Mutating a nanobody against UPF0223 protein H1Z91_10450

The target is UPF0223 protein H1Z91_10450 from Bacillota.

Target sequence: MQEYQYPLDLDWTTDEMVIVMKMWEDLERANEKGINNEAFLKTYQQFKTVVKSIGEEKRLGREFEKASGYSLYRTVQQAKKNPNKNLRMNG

Starting nanobody, numbered sequentially rather than by an antibody scheme: QLQLVESGGGLVQAGGSLRLSCTASGSADFMGWFRQGPGKEREFVAVISVSTGRTYYVDSVKGRFTISRDNAKNTLYLQMNSLKSEDTAVYYCAAIRASDDSITWYWGKGTRVTVSS

Predicted complex (target, then binder):
């Protein structure tokens, strides 16, 4: 397991930081062990309440992908295609 | 109800080390350390995800502080090395229970760390 840190913004409130950390955890699950698509998309909706702009979301997603290899964009797109299925991006 | 009990604070000279502990009475999704220095607002120090073990640190403590957890003891640690006078603060343990619909924060009473020159 490569060591990396979650992308966080210290301007967020403590609740907002937790919401965003939950997004990164579920993105990891989707790309490692798998996760229910509906649960993943629920987390994504909460994440959007904190990271409201498309530009900021893309920047954070690229930062996370550079560190982890996991793409927020591609994972969200896969989850949306079959919301009733479990998501596992690498298998 | 989740109770957090900190220990390990004290007086230490600059350049020294100190290890803080925090024992939780139940489970949490995240645990972390915050601190409040004299005349300052409480600030984030470090956090660990209980399920994944991933950590994050404020830039000012990176490389000097290490957050860790002992699953068997349900105990959170903060190893503080190369201490500076600016690290002087009351350190608070925090635990976070997060569900799809709510976030609940639990706080300890704090343990004082004083770093002398």
């Amino acid at each position: 397991m490569q060591e990396y840190q979650y992308p966080l913004d210290l301007d967020w409130t403590t609740d907002e930081m937790v919401i965003v950390m939950k997004m990164w955890e579920d993105l990891e699950r989707a790309n490692e062990k798998g996760i229910n698509n509906e649960a993943f998309l629920k987390t994504y909706q909460q994440f959007k309440t904190v990271v409201k702009s498309i530009g900021e979301e893309k920047r954070l997603g690229r930062e996370f992908e550079k560190a982890s290899g996991y793409s927020l964009y591609r994972t969200v797109q896969q989850a949306k295609k079959n919301p009733n299925k479990n998501l596992r991006m690498n298998g | 109800q989740l109770q957090l009990v900190e220990s390990g604070g004290g007086l230490v000279q600059a350049g020294g080390s100190l290890r803080l502990s925090c024992t939780a009475s139940g489970s949490a999704d995240f645990m972390g350390w915050f601190r409040q220095g004299p005349g300052k607002e409480r600030e984030f120090v470090a956090v660990i995800s209980v399920s994944t073990g991933r950590t994050y640190y404020v830039d000012s403590v990176k490389g000097r502080f290490t957050i860790s957890r002992d699953n068997a003891k349900n105990t959170l640690y903060l190893q503080m090395n190369s201490l500076k006078s600016e690290d002087t603060a009351v350190y608070y343990c925090a635990a976070i229970r997060a569900s799809d619909d709510s976030i609940t924060w639990y706080w300890g009473k704090g343990t004082r760390v004083t770093v002398s020159s």

All structures and effects on binding described here are computed predictions, not measurements.

Trial 1 makes F30V and S51K in the binder. F30 rests on the target's helical residues V18, M21 and E25, while S51 grazes E25 and R29. The binder bearing both is predicted to underperform the starting design. It has no reliable placement on the target, possibly because valine cannot cover the helix as the ring does, though the lysine may share the blame.

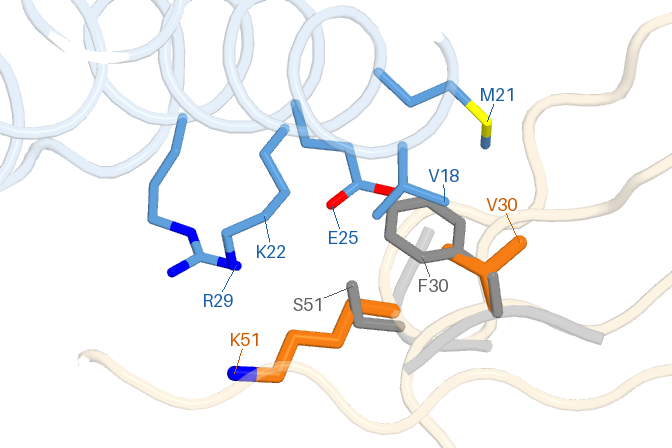
F30V and S51K near target V18, M21, E25 and R29, with old side chains gray, new ones orange and target residues blue. Each close-up shows one of several predicted models, with close polar atoms joined by dashes; some don't hold up in repeat predictions, and the text doesn't count them.

Trial 2 combines F30L, at the same helix contact, with R54K. Binder R54 hydrogen-bonds to target Y4 and the Q2 backbone, lies against Y4, Y6 and E28, and forms a salt bridge with E28. Introduced into the starting design, the pair produces a predicted loss in binding. The pose becomes uncertain, suggesting that greasiness at 30 and positive charge at 54 are not enough.

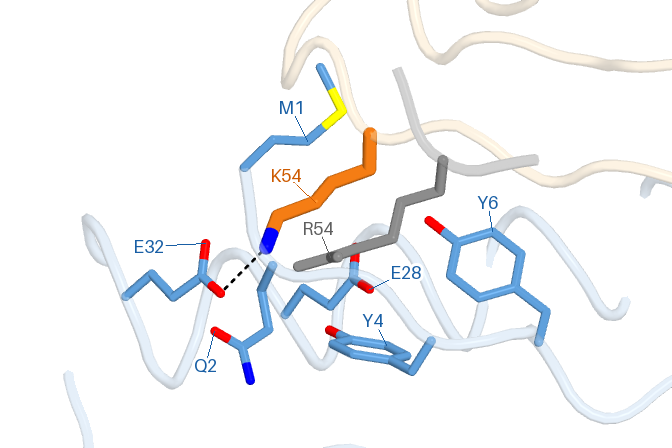
R54K near target Q2, Y4, Y6 and E28.

Trial 3 makes I103D and W105K. Binder I103 touches target D15, V18 and I19, while W105 covers T14 and V18 and hydrogen-bonds to D15. Of the starting design and this variant, the better predicted binder is the starting design. No dependable complex emerges, probably because charges are costly to bury against V18 and I19.

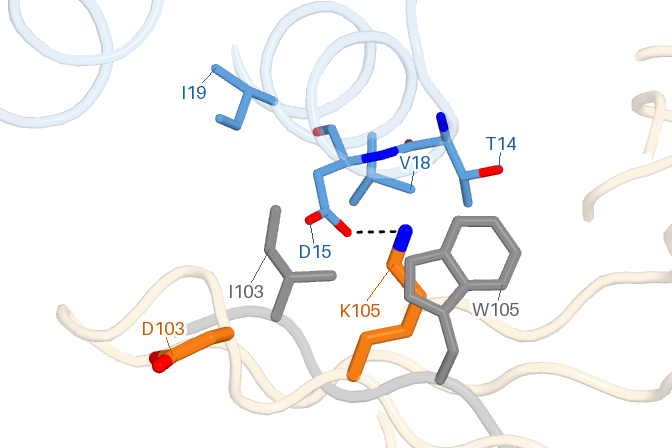
I103D and W105K near target T14, D15, V18 and I19.

Trial 4 pairs T55N, at a binder residue that only brushes target Q5, with W105F, at the contact with target T14, D15 and V18. This binder is expected to do worse than the starting design. Its placement is unresolved. Phenylalanine cannot donate the hydrogen bond to D15, which may matter in these surroundings.

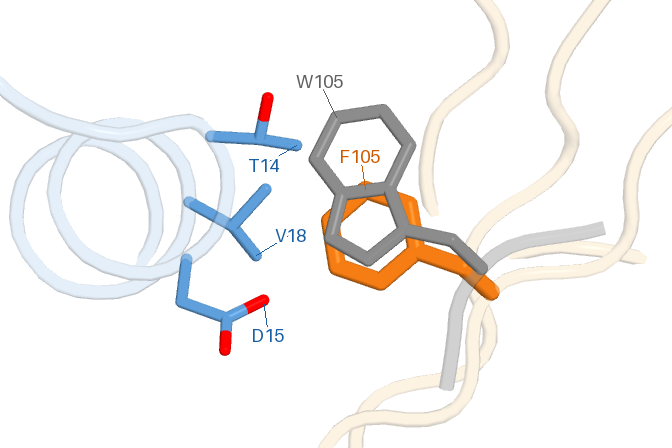
W105F near target T14, D15 and V18.

Trial 5 makes R54N and D100Q, replacing the binder's salt-bridge partners for target E28 and K42, respectively. Together they produce essentially no change in predicted binding, and the starting design stays. Binder N54 hydrogen-bonds to target Y4 and E28 and still lies against Y4 and Y6. Q100 keeps touching target K42 and adds a backbone hydrogen bond with Q46, while F30 reaches target K22. These contacts plausibly offset the lost charge pairs.

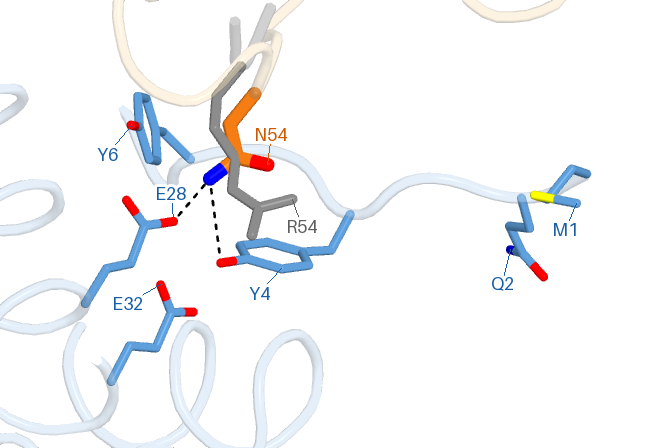
R54N near target Y4, Y6 and E28.

Trial 6 makes F30A and R54S, shortening the ring on the target helix and the arginine that reaches target Q2, Y4, Y6 and E28. Between this variant and the starting design, the prediction favors the starting design. No clear binding mode remains, and such small side chains probably leave both patches uncovered.

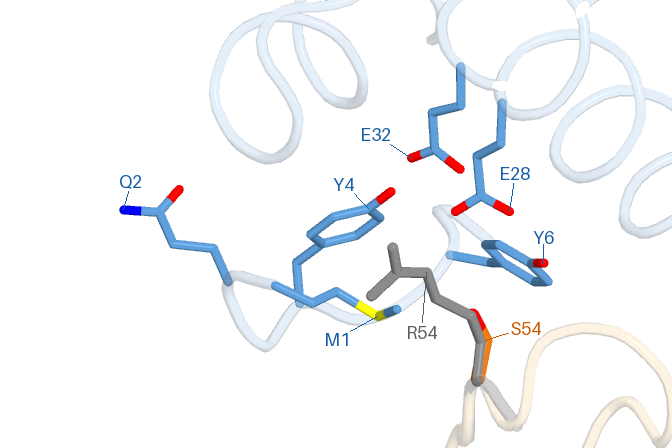
R54S near target Y4, Y6 and E28, with the variant laid onto the earlier design's pose.

Trial 7 introduces S49F and I103G. Binder S49 hydrogen-bonds to target E25, and I103 sits on target D15, V18 and I19. The variant is predicted to underperform the starting design. It cannot be placed with confidence. Phenylalanine may crowd position 49, while glycine removes a packing side chain and may loosen its loop.

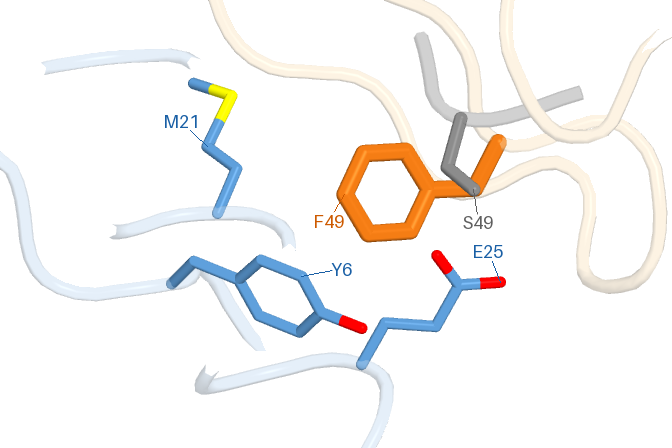
S49F near target Y6, M21 and E25.

Trial 8 makes S49V, at the serine bonded to target E25, and S102R, at a position without steady target contact. Introduced into the starting design, they produce a predicted gain in binding, and the variant becomes the best design so far. Binder V49 nestles against target Y6 and E25, and S51 takes over hydrogen bonding to E25. R54 adds a salt bridge to target E32, while F30 loses touch with E25. R102 makes no steady contact, so valine's packing is the likelier cause, though it is not tested alone.

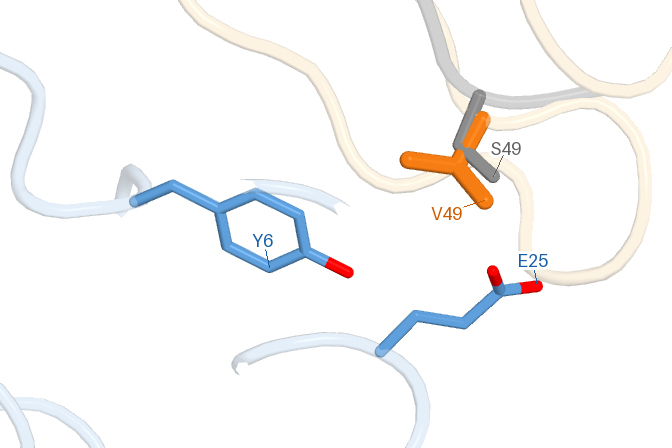
S49V near target Y6 and E25.

Trial 9 makes V49L, at the contact with target Y6 and E25, and I103G, beside target V18 and I19. Of this variant and the best design so far, the latter is by far the better predicted binder. The variant has no trustworthy pose. Leucine may be too long here, but glycine at 103 also features in trial 7 and could contribute to both losses.

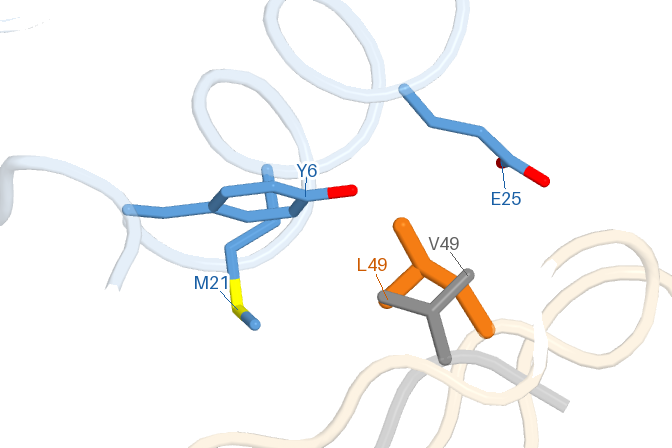
V49L near target Y6, M21 and E25.

Trial 10 makes T52S and Y56T. Binder T52 skims target Y6 and E28, and Y56 leans on target Q5 and L8. The binder bearing them is predicted to outperform the best design so far, and both are kept. T56 retains the L8 contact and hydrogen-bonds to the target's Y6 backbone, while S52 only grazes E28. Binder F44 gains target L8, although R54 loses its packing on E28 and its bridge to E32. A short hydroxyl-bearing side chain may let the target loop settle closer.

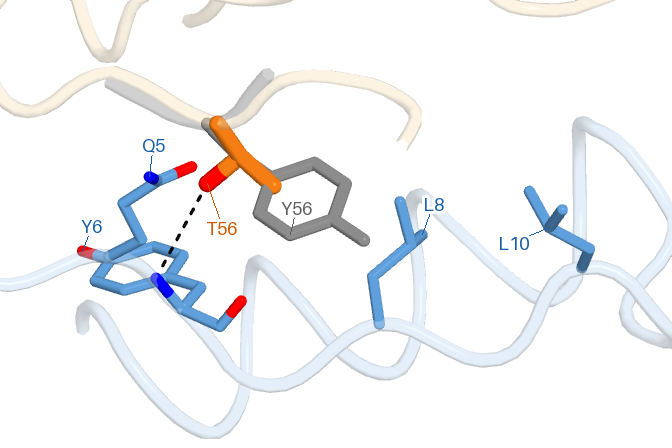
Y56T near target Q5, Y6 and L8.

Trial 11 combines F30I with R97Q. Binder F30 now lies across target V18, M21 and E25, while R97 has no lasting target contact. The mutations produce a large loss in predicted binding. No convincing complex forms, as with each earlier replacement of F30. That points to a need for the flat ring, although R97 could matter indirectly.

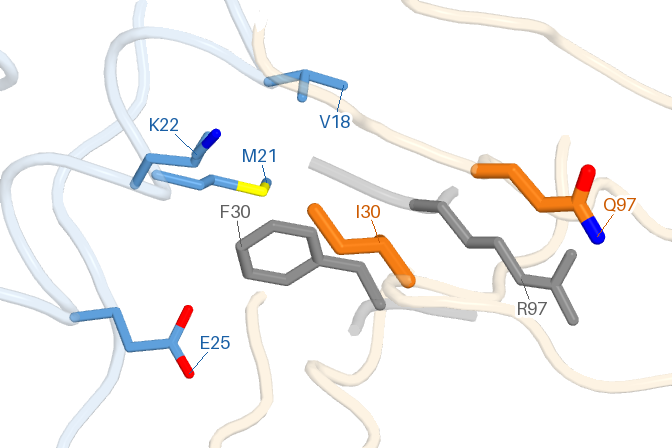
F30I and R97Q with target V18, M21, K22 and E25.

Trial 12 makes R54Y and T56V. Binder R54 engages target Y4, Y6 and E28, and T56 touches target L8 and bonds to the Y6 backbone. Of the two designs, the best so far is the better predicted binder by a wide margin. The variant's position is undetermined. Valine has threonine's shape without its hydroxyl, and tyrosine cannot form the salt bridge, so lost polar contacts are a reasonable explanation.

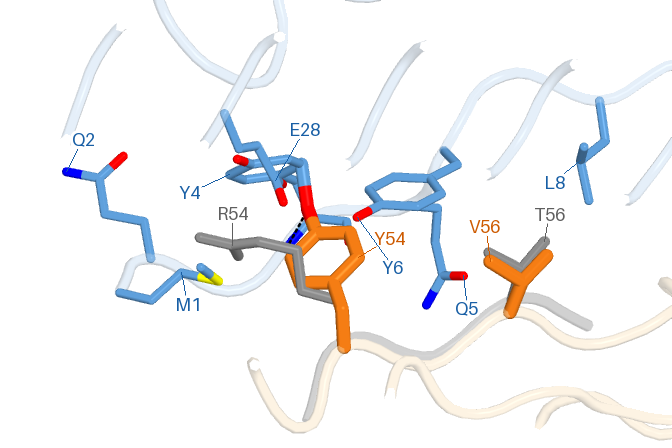
R54Y and T56V near target Y4, Y6, L8 and E28.

Trial 13 makes I103T and W105V. Binder I103 touches target V18 and I19, and W105 covers T14 and V18 while bonding to D15. The variant is predicted to outperform the best design so far, and both mutations carry forward. T103 keeps V18, but V105 scarcely reaches D15 and V18. Binder A98, D100 and W107 gain contacts with target K22, A39 and T14, respectively, while F30 loses V18. The smaller side chains may let the loop reseat, since their own contacts do not explain the gain.

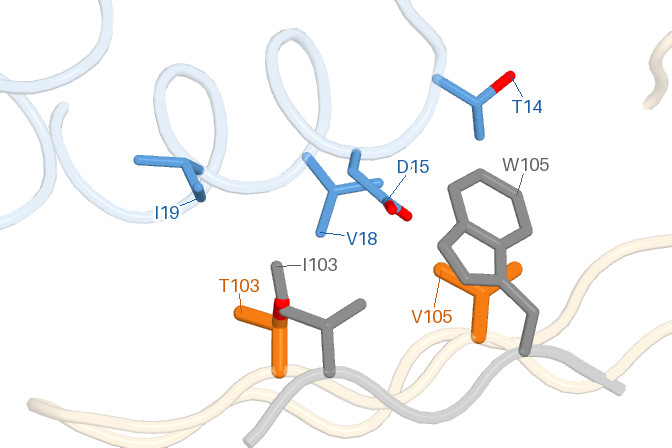
I103T and W105V near target T14, D15, V18 and I19.

Trial 14 makes T56Y and A98L. Binder T56 contacts target Q5, L8 and the Y6 backbone, and A98 sits against target K22. Introduced into the best design so far, they produce a large predicted loss. No reliable pose is found. Tyrosine was accommodated in earlier designs but presumably gives up threonine's backbone bond, and leucine may not fit where alanine does.

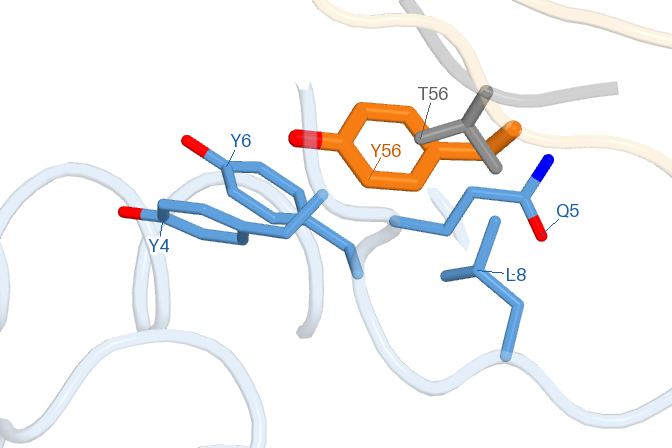
T56Y near target Q5, Y6 and L8.

Trial 15 makes V49L and T56S. Binder V49 rests on target Y6, while T56 bonds to that residue's backbone and touches Q5 and L8. Between the variant and the best design so far, the prediction strongly favors the latter. The variant's interface is ill defined. Serine keeps a hydroxyl, so the likely trouble is leucine's bulk, the loss of threonine's methyl group, or both.

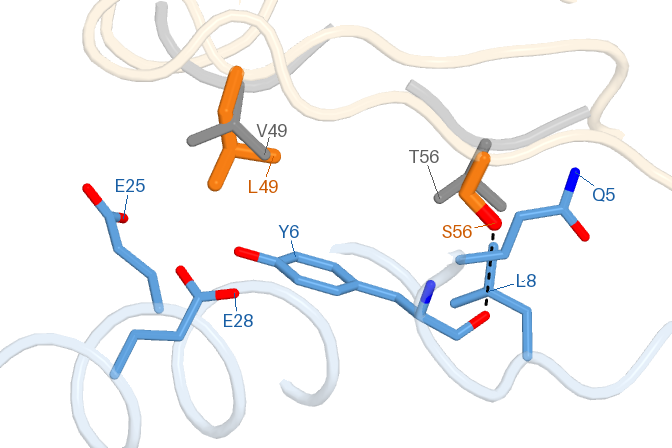
V49L and T56S near target Q5, Y6, L8 and E25.

Trial 16 makes I96L and T104E. Binder I96 touches target V18, and T104 has no steady partner on the target. The binder bearing them is predicted to far outperform the best design so far, and both are kept. L96 still touches V18, and E104 has no steady contact either. Nearby, T103 gains a hydrogen bond to target D15 and packing on I19, V105 settles on target T14, and D100 leaves target A39. The mutations may act by adjusting the loop, but neither can be credited alone.

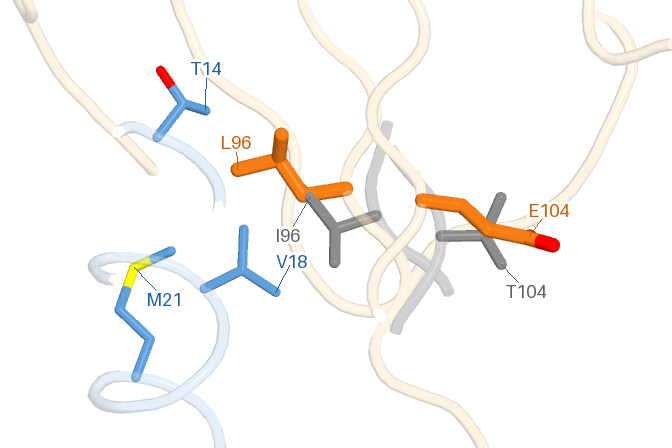
I96L and T104E with target T14, V18 and M21.

Trial 17 makes the reversions V49S and E104T. Binder V49 lies against target Y6 and E25, while E104 has no consistent contact. Together they produce a loss in predicted binding. S49 recovers its hydrogen bond to E25 but lacks the Y6 packing, and T104 remains without a partner. This agrees with trial 8 in suggesting that packing is worth more at 49, although E104 may contribute indirectly.

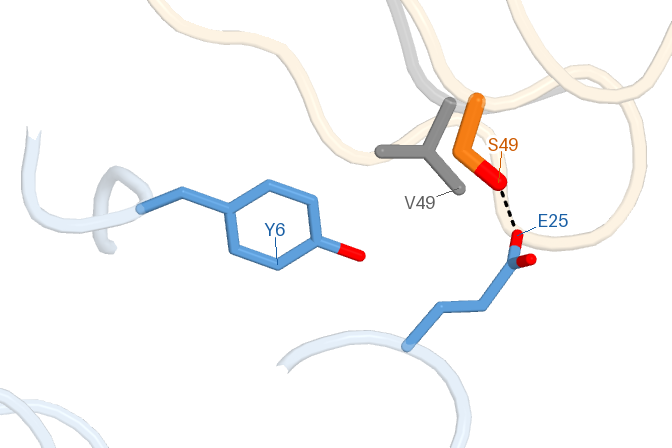
V49S near target Y6 and E25.

Trial 18 makes the reversions T103I and V105W. Binder T103 bonds to target D15 and touches V18 and I19, and V105 rests on target T14. Of the two designs, the best so far is much the better predicted binder. The variant has no credible pose. Isoleucine cannot make threonine's hydrogen bond, and tryptophan may be too bulky for the loop as it now sits.

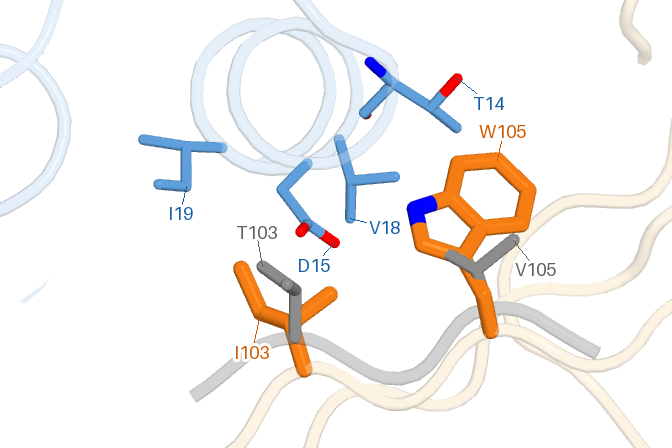
T103I and V105W near target T14, D15, V18 and I19, with the variant laid onto the earlier design's pose.

The best design overall comes from trial 16 and is predicted to bind far better than the start. It carries S49V, T52S, Y56T, I96L, S102R, I103T, T104E and W105V.

Final sequence: QLQLVESGGGLVQAGGSLRLSCTASGSADFMGWFRQGPGKEREFVAVIVVSSGRTTYVDSVKGRFTISRDNAKNTLYLQMNSLKSEDTAVYYCAALRASDDRTEVYWGKGTRVTVSS

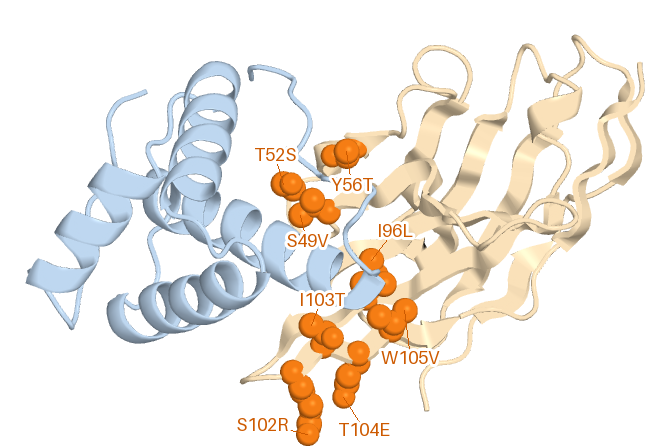
The whole final complex, with the target pale blue, the binder pale orange and side chains that differ from the start as orange spheres.

The predictions favor a binder that covers the target's helix from T14 to E25 with mostly nonpolar side chains. Binder F30 spans V18, M21 and E25, V47 meets M21, L96 meets V18, and the small A98 meets K22, while F34, V105 and W107 gather around T14. Hydroxyls suit the acidic residues on this face, with binder T103 bonding to D15 and S51 to E25.

Along the target's N-terminal loop, they favor compact branched residues: valine at binder position 49 against Y6, and threonine at 56 to reach the Y6 backbone. Binder F44 covers target L8, L10 and M17, and V58 adds to the cover on L10. Position 54 suits a polar side chain that engages target Y4 and E28, with arginine retained and asparagine tolerated in one pairing.

The predictions disfavor variants that replace F30, put larger residues at 49 or 98, give up T56, place glycine at 103, charge 103 and 105, or restore bulk to that pair. Because every mutation is tested with a partner, these preferences for single positions remain inferences.